An aspartate on one of the target's helices stood out in the chosen site, holding the starting nanobody by both a salt bridge and a hydrogen bond. The target was the molybdopterin synthase subunit MoaD from Arachidicoccus. All structures and outcomes described here were computed, and none rested on a binding measurement.

Target sequence: MNAEAEVLFFGNLTEVTGESSIRLWDVEDTDSVEQIVLNRYPELRKQMYLIALDRQLIHTNRLLKNNHTIAFMPPFSGG

Starting nanobody: QVQLVESGGGLVQAGGSLRLSCAVSGRTSSINVMGWFRQAPGKEREFVAGIRWSGNLTYVADSAKGRFTISRDNAKNSVYLQMDSLKPEDTALYYCAANDKGPTSITILEDFYNYWGQGTQVTVSS

The predicted pose of the binder on its target:
Amino acid sequence: MNAEAEVLFFGNLTEVTGESSIRLWDVEDTDSVEQIVLNRYPELRKQMYLIALDRQLIHTNRLLKNNHTIAFMPPFSGG
Amino acid sequence: QVQLVESGGGLVQAGGSLRLSCAVSGRTSSINVMGWFRQAPGKEREFVAGIRWSGNLTYVADSAKGRFTISRDNAKNSVYLQMDSLKPEDTALYYCAANDKGPTSITILEDFYNYWGQGTQVTVSS
Repeated sequence: MNAEAEVLFFGNLTEVTGESSIRLWDVEDTDSVEQIVLNRYPELRKQMYLIALDRQLIHTNRLLKNNHTIAFMPPFSGG
Repeated sequence: QVQLVESGGGLVQAGGSLRLSCAVSGRTSSINVMGWFRQAPGKEREFVAGIRWSGNLTYVADSAKGRFTISRDNAKNSVYLQMDSLKPEDTALYYCAANDKGPTSITILEDFYNYWGQGTQVTVSS
């Protein structure tokens, strides 16, 4: 079954989206969450970012089974 | 350490179709994102479509949405751009690009792509 996700934005990404957090329902995986976020906030396509699922950085698609926190963060190196 | 070679360009009439291929060689396990860019005469190079090397994320620029499809075949280390309903304004030199640095986001900014092919010419006649 599909899950809920709280999506957090950190650093300059809060200014890009105008949000510190949003909630999404009926999401099935992290790629789906990312697609929804990018469609909603198209200026993120001009950003580089990392994604963490429940405080762990991810580099591949992950299935969502229950309620999760998904964080969008600027890459380090600059901060 | 990554080499990109485009093919499939050519001359086609408006309304026609072409399929571009990008063969990827070298350290392909390090690739995060692949993209297609194009540059028309007298214009800046612009993003066309991008695909994450693993997973299901793709993106096609608004100018090509509904007409172009990006796909990949990891077994053949190849990325494809299917271009349908071609218009004369699609005439450009098309480049395959790759990013193998940390973030896996598909960005439209060419500065985030660190490997580039030589390009393949697409010419759409009216």

Numbering was sequential along each chain, without an antibody scheme. The nanobody's CDR2 loop lay against target Asp31, Glu34 and Gln35, while CDR3 covered target Arg45 to Leu50. Each mutant was built from and compared with the template, the best design up to that point.

## Mutant 1

Changing asparagine 56 to tryptophan in CDR2 strengthened the modelled interaction. Asparagine had offered only a backbone hydrogen bond to target Asp31. Tryptophan kept it, hydrogen-bonded to target Asp29 and packed against Asp29, Asp31, Ser32 and Gln35, while nanobody Leu57 gained a backbone bond to Asp31. A broad ring bearing a hydrogen-bond donor apparently suited this acidic surface. This mutant became the template.

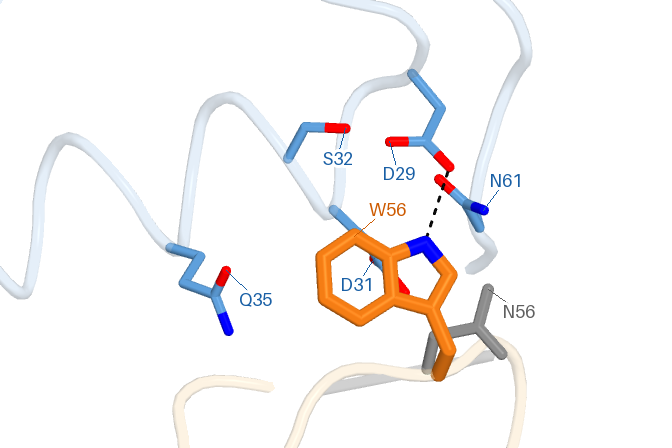
Asparagine 56 to tryptophan beside target Asp29, Asp31, Ser32 and Gln35, with the old side chain gray, the new one orange and target residues blue. Each close-up shows one of several predicted models, with close polar atoms joined by dashes; the text counts only contacts that most of the models share.

## Mutant 2

Tryptophan 56 to arginine in CDR2, with proline 103 to phenylalanine in CDR3, left the modelled interaction about the same. Arginine traded much of the ring's packing for salt bridges to target Glu28 and Asp29. Phenylalanine retained proline's contacts with target Met48 and Pro75 but missed Leu50. Gains and losses may have cancelled, and the template was kept.

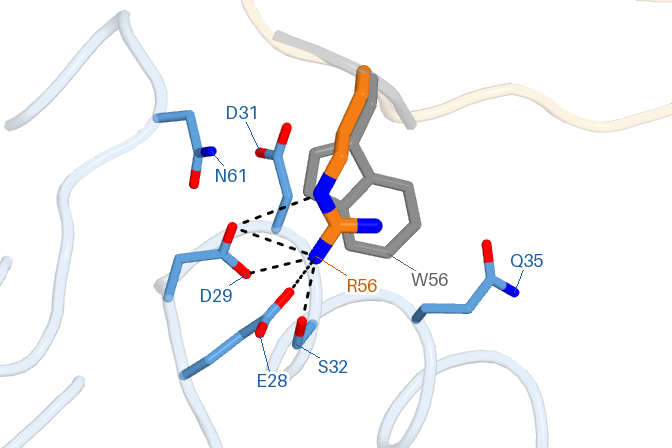
Tryptophan 56 to arginine near target Glu28, Asp29, Asp31 and Ser32.

## Mutant 3

With tryptophan 56 changed to serine, the modelled interaction weakened. Serine hydrogen-bonded to target Asp31, but the ring's packing and its bond to Asp29 disappeared, as did the backbone bond from nanobody Leu57. A small polar group seemed unable to cover enough of this surface.

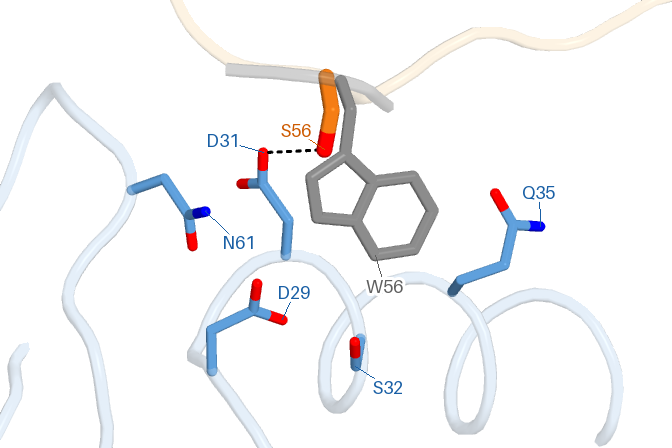
Tryptophan 56 to serine near target Asp29, Asp31, Ser32 and Gln35.

## Mutant 4

Leucine 57 to arginine in CDR2, plus asparagine 99 to serine and serine 105 to glycine in CDR3, made the modelled interaction far weaker. No reliable complex was predicted. In the template, Leu57 had rested on target Glu34 and Gln35, Ser105 had lain against Tyr49, and Asn99 had grazed Met48. The damage could not be assigned to any one mutation.

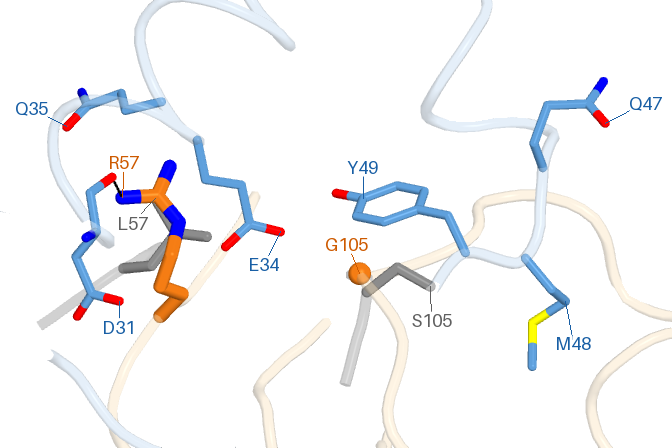
Leucine 57 to arginine and serine 105 to glycine, with target Glu34, Gln35, Met48 and Tyr49.

## Mutant 5

Glycine 102 to proline, proline 103 to valine and threonine 104 to arginine, all in CDR3, produced a stronger modelled interaction. Position 102 stayed marginal, and valine preserved the packing on target Met48, Leu50 and Pro75. Where threonine had hardly reached the target, arginine formed a salt bridge with Asp31, packed along Tyr49, Ile51, His59 and Thr60, and hydrogen-bonded to the Tyr49 and His59 backbones. Its reach and charge were a plausible cause, though not isolated. All three mutations entered the template.

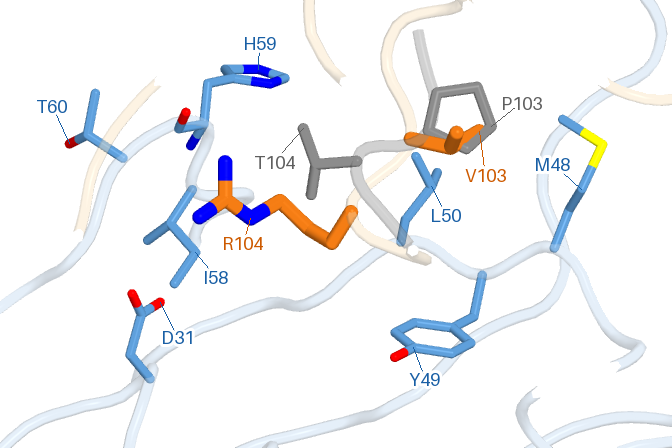
Threonine 104 to arginine and proline 103 to valine among target Asp31, Met48, Tyr49, Leu50 and His59.

## Mutant 6

After glycine 55 to proline and tyrosine 59 to histidine in CDR2, with threonine 107 to valine in CDR3, the modelled interaction was much weaker. Proline reached target Thr60 and histidine added a hydrogen bond to Arg45. Valine packed on target Lys46 and Met48 but lacked the hydroxyl with which threonine had bound the Arg45 backbone. Nanobody Trp56 also lost its hydrogen bonds to Asp29 and Asp31, suggesting that CDR2 had shifted.

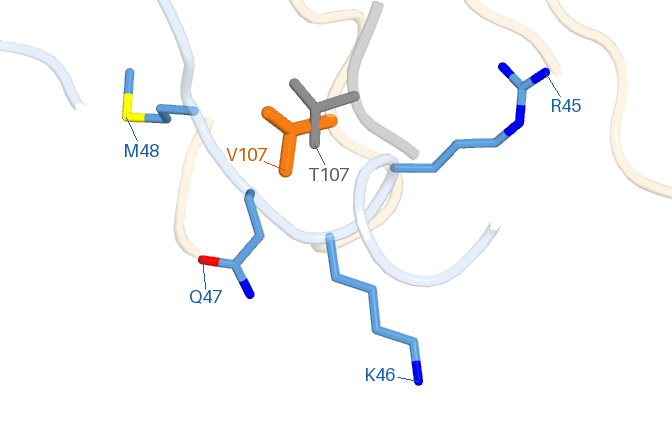
Threonine 107 to valine beside target Arg45, Lys46 and Met48.

## Mutant 7

Glycine 55 to tyrosine, alone in CDR2, sharply weakened the modelled interaction. Glycine had only brushed target Asp31 and Asn61, yet its replacement left no dependable binding pose. The loop may have needed glycine's backbone freedom or small size, which would also fit the proline result.

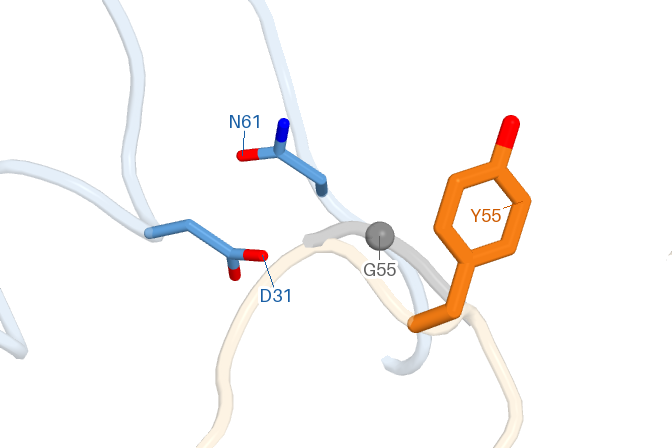
Glycine 55 to tyrosine, laid onto the earlier design's pose, near target Asp31 and Asn61.

## Mutant 8

Tryptophan 56 to tyrosine and leucine 57 to isoleucine, both in CDR2, gave a weaker modelled interaction. Tyrosine still hydrogen-bonded to target Asp29 and Asp31 but no longer packed on Ser32 or Gln35. Isoleucine touched Asp31 and Gln35 but lost leucine's backbone bond and its contact with Glu34. Either conservative change could have loosened the fit against the helix.

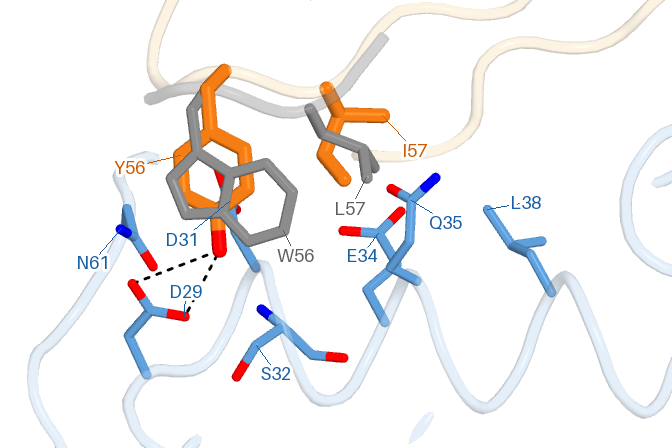
Tryptophan 56 to tyrosine and leucine 57 to isoleucine against target Asp29, Asp31, Glu34 and Gln35.

## Mutant 9

Proline 102 to valine in CDR3 made no appreciable difference to the modelled interaction. Both residues merely skimmed target Leu50, although nanobody Ser105 lost its packing on Met48. This peripheral position appeared tolerant, and proline was retained.

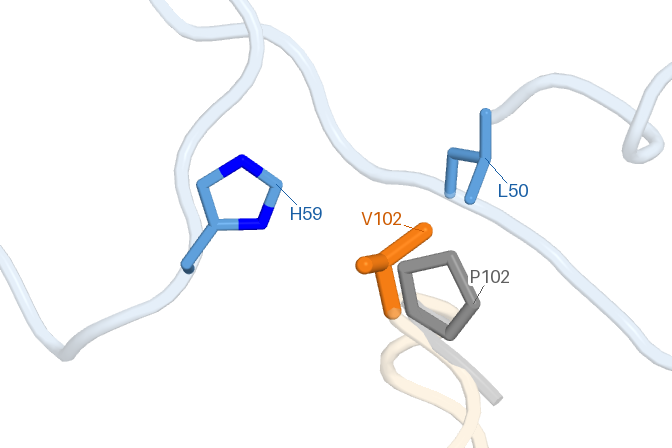
Proline 102 to valine near target Leu50 and His59.

## Mutant 10

Serine 54 to isoleucine and tyrosine 59 to aspartate in CDR2 weakened the modelled interaction. Isoleucine packed on target Thr60, which serine had scarcely met, and aspartate added a salt bridge to target Arg45. These apparent gains did not explain the result, although an exposed ion pair may have been a poor exchange for an aromatic ring.

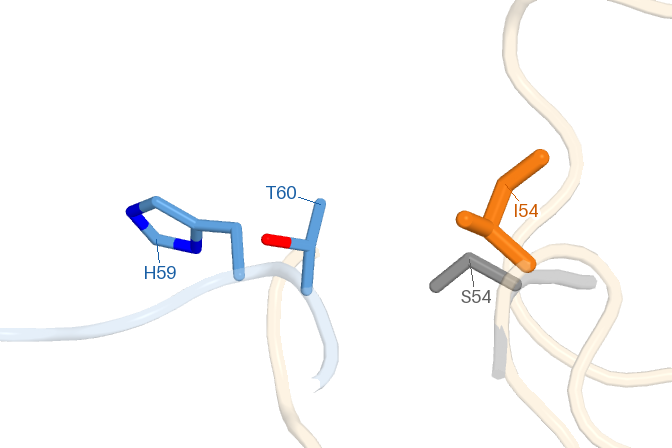
Serine 54 to isoleucine beside target His59 and Thr60.

## Mutant 11

When tryptophan 56 to arginine in CDR2 was paired with arginine 104 to threonine in CDR3, the modelled interaction became far weaker. Arg56 formed a salt bridge with target Asp29 but packed less widely than tryptophan. Thr104 held only the Tyr49 backbone, giving up the Asp31 salt bridge and the packing from Tyr49 to Thr60. Since Arg56 had been tolerated in mutant 2, albeit in different company, losing Arg104 was the likelier cause.

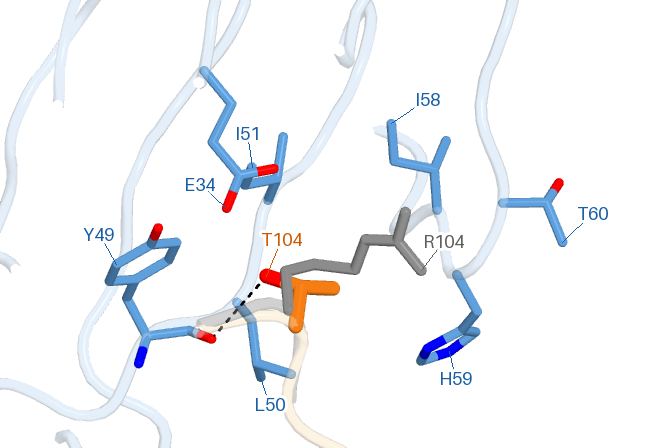
Arginine 104 to threonine with target Tyr49, Ile51, His59 and Thr60.

## Mutant 12

Leucine 57 to serine with tyrosine 59 to phenylalanine, both in CDR2, greatly weakened the modelled interaction. Phenylalanine lay on target Arg45 as tyrosine had. Serine, however, abandoned Glu34 and Gln35 and hardly reached Asp31, and nanobody Trp56 lost its hydrogen bonds to Asp29 and Asp31. Leucine may have braced this part of the loop, though the mutations were not separated.

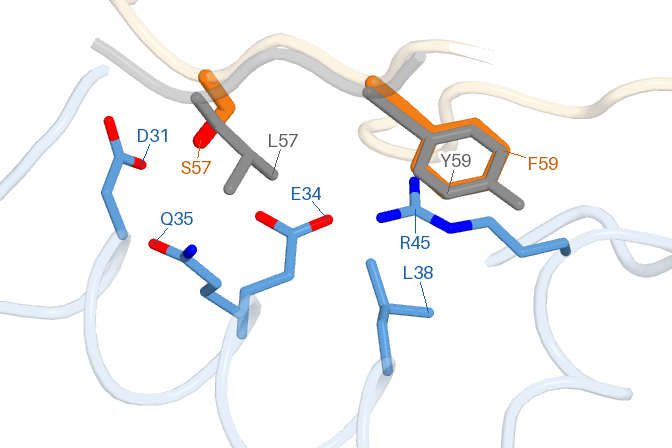
Leucine 57 to serine and tyrosine 59 to phenylalanine near target Asp31, Glu34, Gln35 and Arg45.

## Mutant 13

With serine 54 to glutamate in CDR2 and asparagine 99 to leucine in CDR3, the modelled interaction grew stronger. Both original residues had made only glancing contact. The longer glutamate packed on target Thr60 and Asn61 and hydrogen-bonded to the Asn61 backbone, while leucine settled against the nonpolar Met48. Nanobody Ser105 lost a bond to the target Gln47 backbone. Either mutation could have supplied the gain, and both joined the template.

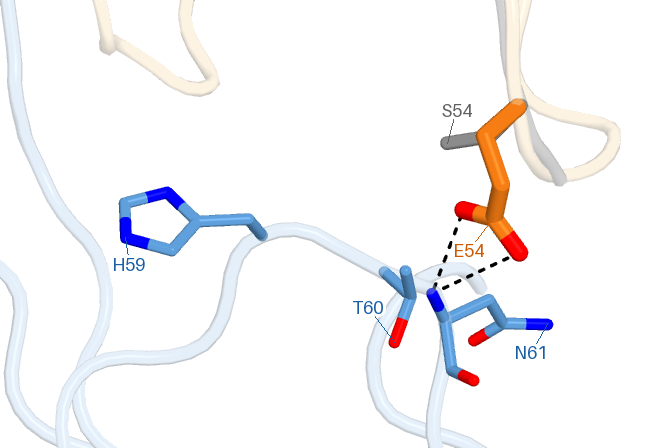
Serine 54 to glutamate beside target His59, Thr60 and Asn61.

## Mutant 14

Valine 103 to alanine in CDR3 led to a weaker modelled interaction. Valine had spanned target Met48, Leu50 and Pro75, whereas alanine reached only Met48. Neighboring nanobody residues rearranged, with Pro102 now packing on Leu50, but a lone methyl group was probably too small for this hydrophobic patch.

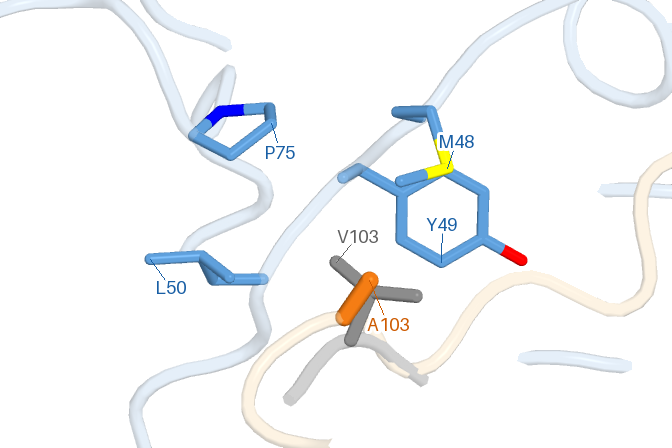
Valine 103 to alanine among target Met48, Leu50 and Pro75.

## Mutant 15

Leucine 57 to valine in CDR2, with valine 103 to phenylalanine and arginine 104 to lysine in CDR3, left the modelled interaction much weaker. The nanobody could not be placed with confidence. The original residues had engaged the target's Asp31 helix, its Met48 patch and the stretch around His59. Phe103 had been tolerated in mutant 2, which pointed tentatively to the other mutations.

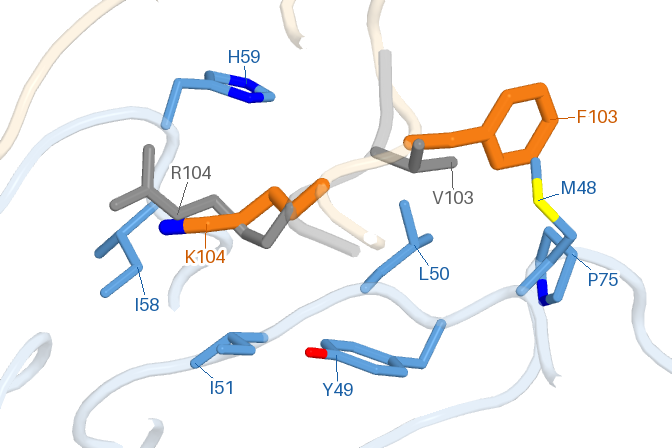
Arginine 104 to lysine and valine 103 to phenylalanine with target Met48, Tyr49, Leu50, His59 and Pro75.

## Mutant 16

Arginine 52 to asparagine in CDR2 and leucine 109 to tyrosine in CDR3 caused a steep weakening of the modelled interaction. No trustworthy pose emerged. Arg52 had formed salt bridges with target Asp31 and Glu34, which a short neutral amide could not reproduce. Leu109 had packed on target Lys46, so a bulkier ring there may also have mattered.

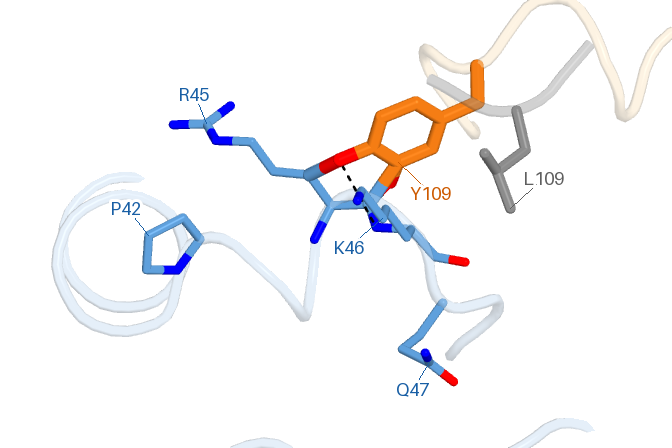
Leucine 109 to tyrosine near target Arg45, Lys46 and Gln47.

## Mutant 17

Once leucine 99 was changed to histidine in CDR3, the modelled interaction was weaker. Leucine had rested on target Met48, but histidine made no lasting contact, and nanobody Glu54 stopped packing on Asn61. An aliphatic side chain seemed a better partner for methionine than a polar one.

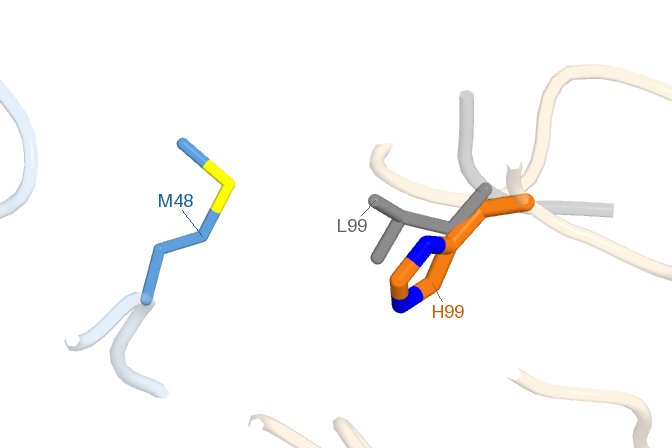
Leucine 99 to histidine beside target Met48.

## Mutant 18

Arginine 52 to threonine in CDR2, together with arginine 104 to lysine in CDR3, weakened the modelled interaction severely. The predicted placement was unreliable. Both arginines had paired with target Asp31, and Arg52 with Glu34 as well. Threonine removed a charge, while lysine kept one but lacked arginine's flat hydrogen-bonding head. Their separate costs remained unknown.

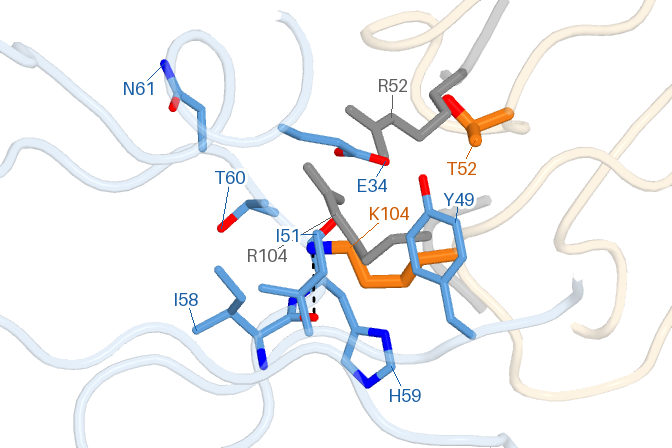
Arginine 104 to lysine and arginine 52 to threonine near target Glu34, Tyr49, His59 and Thr60.

## Mutant 19

Tyrosine 59 to arginine in CDR2, with serine 105 to leucine and isoleucine 108 to leucine in CDR3, yielded a far weaker modelled interaction. No convincing complex formed. Tyr59 had packed on target Arg45, Ser105 had fitted against Met48 and hydrogen-bonded to the Tyr49 backbone, and Ile108 had held Arg45 and Lys46. Charge repulsion from Arg45 or crowding near Tyr49 was possible, but neither was tested alone.

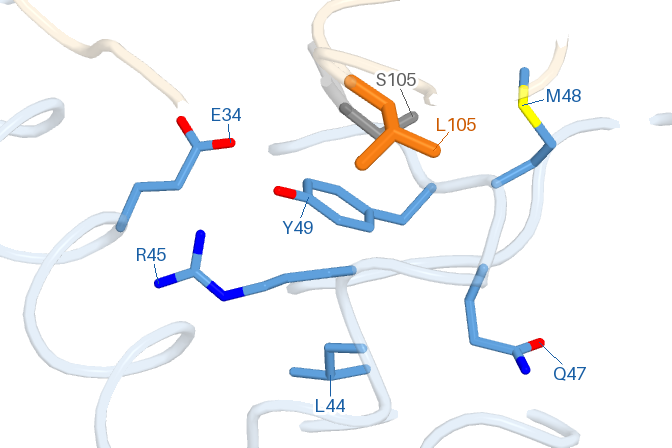
Serine 105 to leucine near target Gln47, Met48 and Tyr49.

## What the predictions favored

Mutant 13 was the best design overall, with a confidently predicted interface and a modelled interaction far stronger than the starting nanobody's. It carried the new residues Glu54, Trp56, Leu99, Pro102, Val103 and Arg104.

Final nanobody: QVQLVESGGGLVQAGGSLRLSCAVSGRTSSINVMGWFRQAPGKEREFVAGIRWEGWLTYVADSAKGRFTISRDNAKNSVYLQMDSLKPEDTALYYCAALDKPVRSITILEDFYNYWGQGTQVTVSS

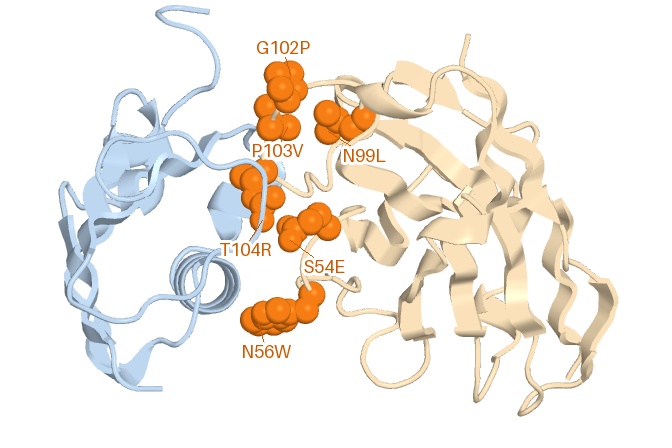
The final complex, with the target pale blue, the nanobody pale orange and side chains that differ from the start shown as orange spheres.

Around target Asp29, Asp31 and Glu34, the predictions favored arginines at nanobody positions 52 and 104, a broad hydrogen-bonding side chain such as tryptophan at 56, and leucine at 57. On target Met48, Leu50 and Pro75, they favored an aliphatic residue at 99 and a hydrophobic one larger than alanine at 103. The best design also placed Glu54 against target Asn61, Ser105 against Tyr49, and Tyr59, Thr107, Ile108 and Leu109 along Arg45 and Lys46, although none of these was varied alone.

The predictions disfavored bulk in place of nanobody Gly55, serine at 56, histidine at 99 and alanine at 103. Every combination that replaced Arg52, Leu57, Tyr59 or Arg104 also weakened the modelled interaction, even when the substitutions were conservative.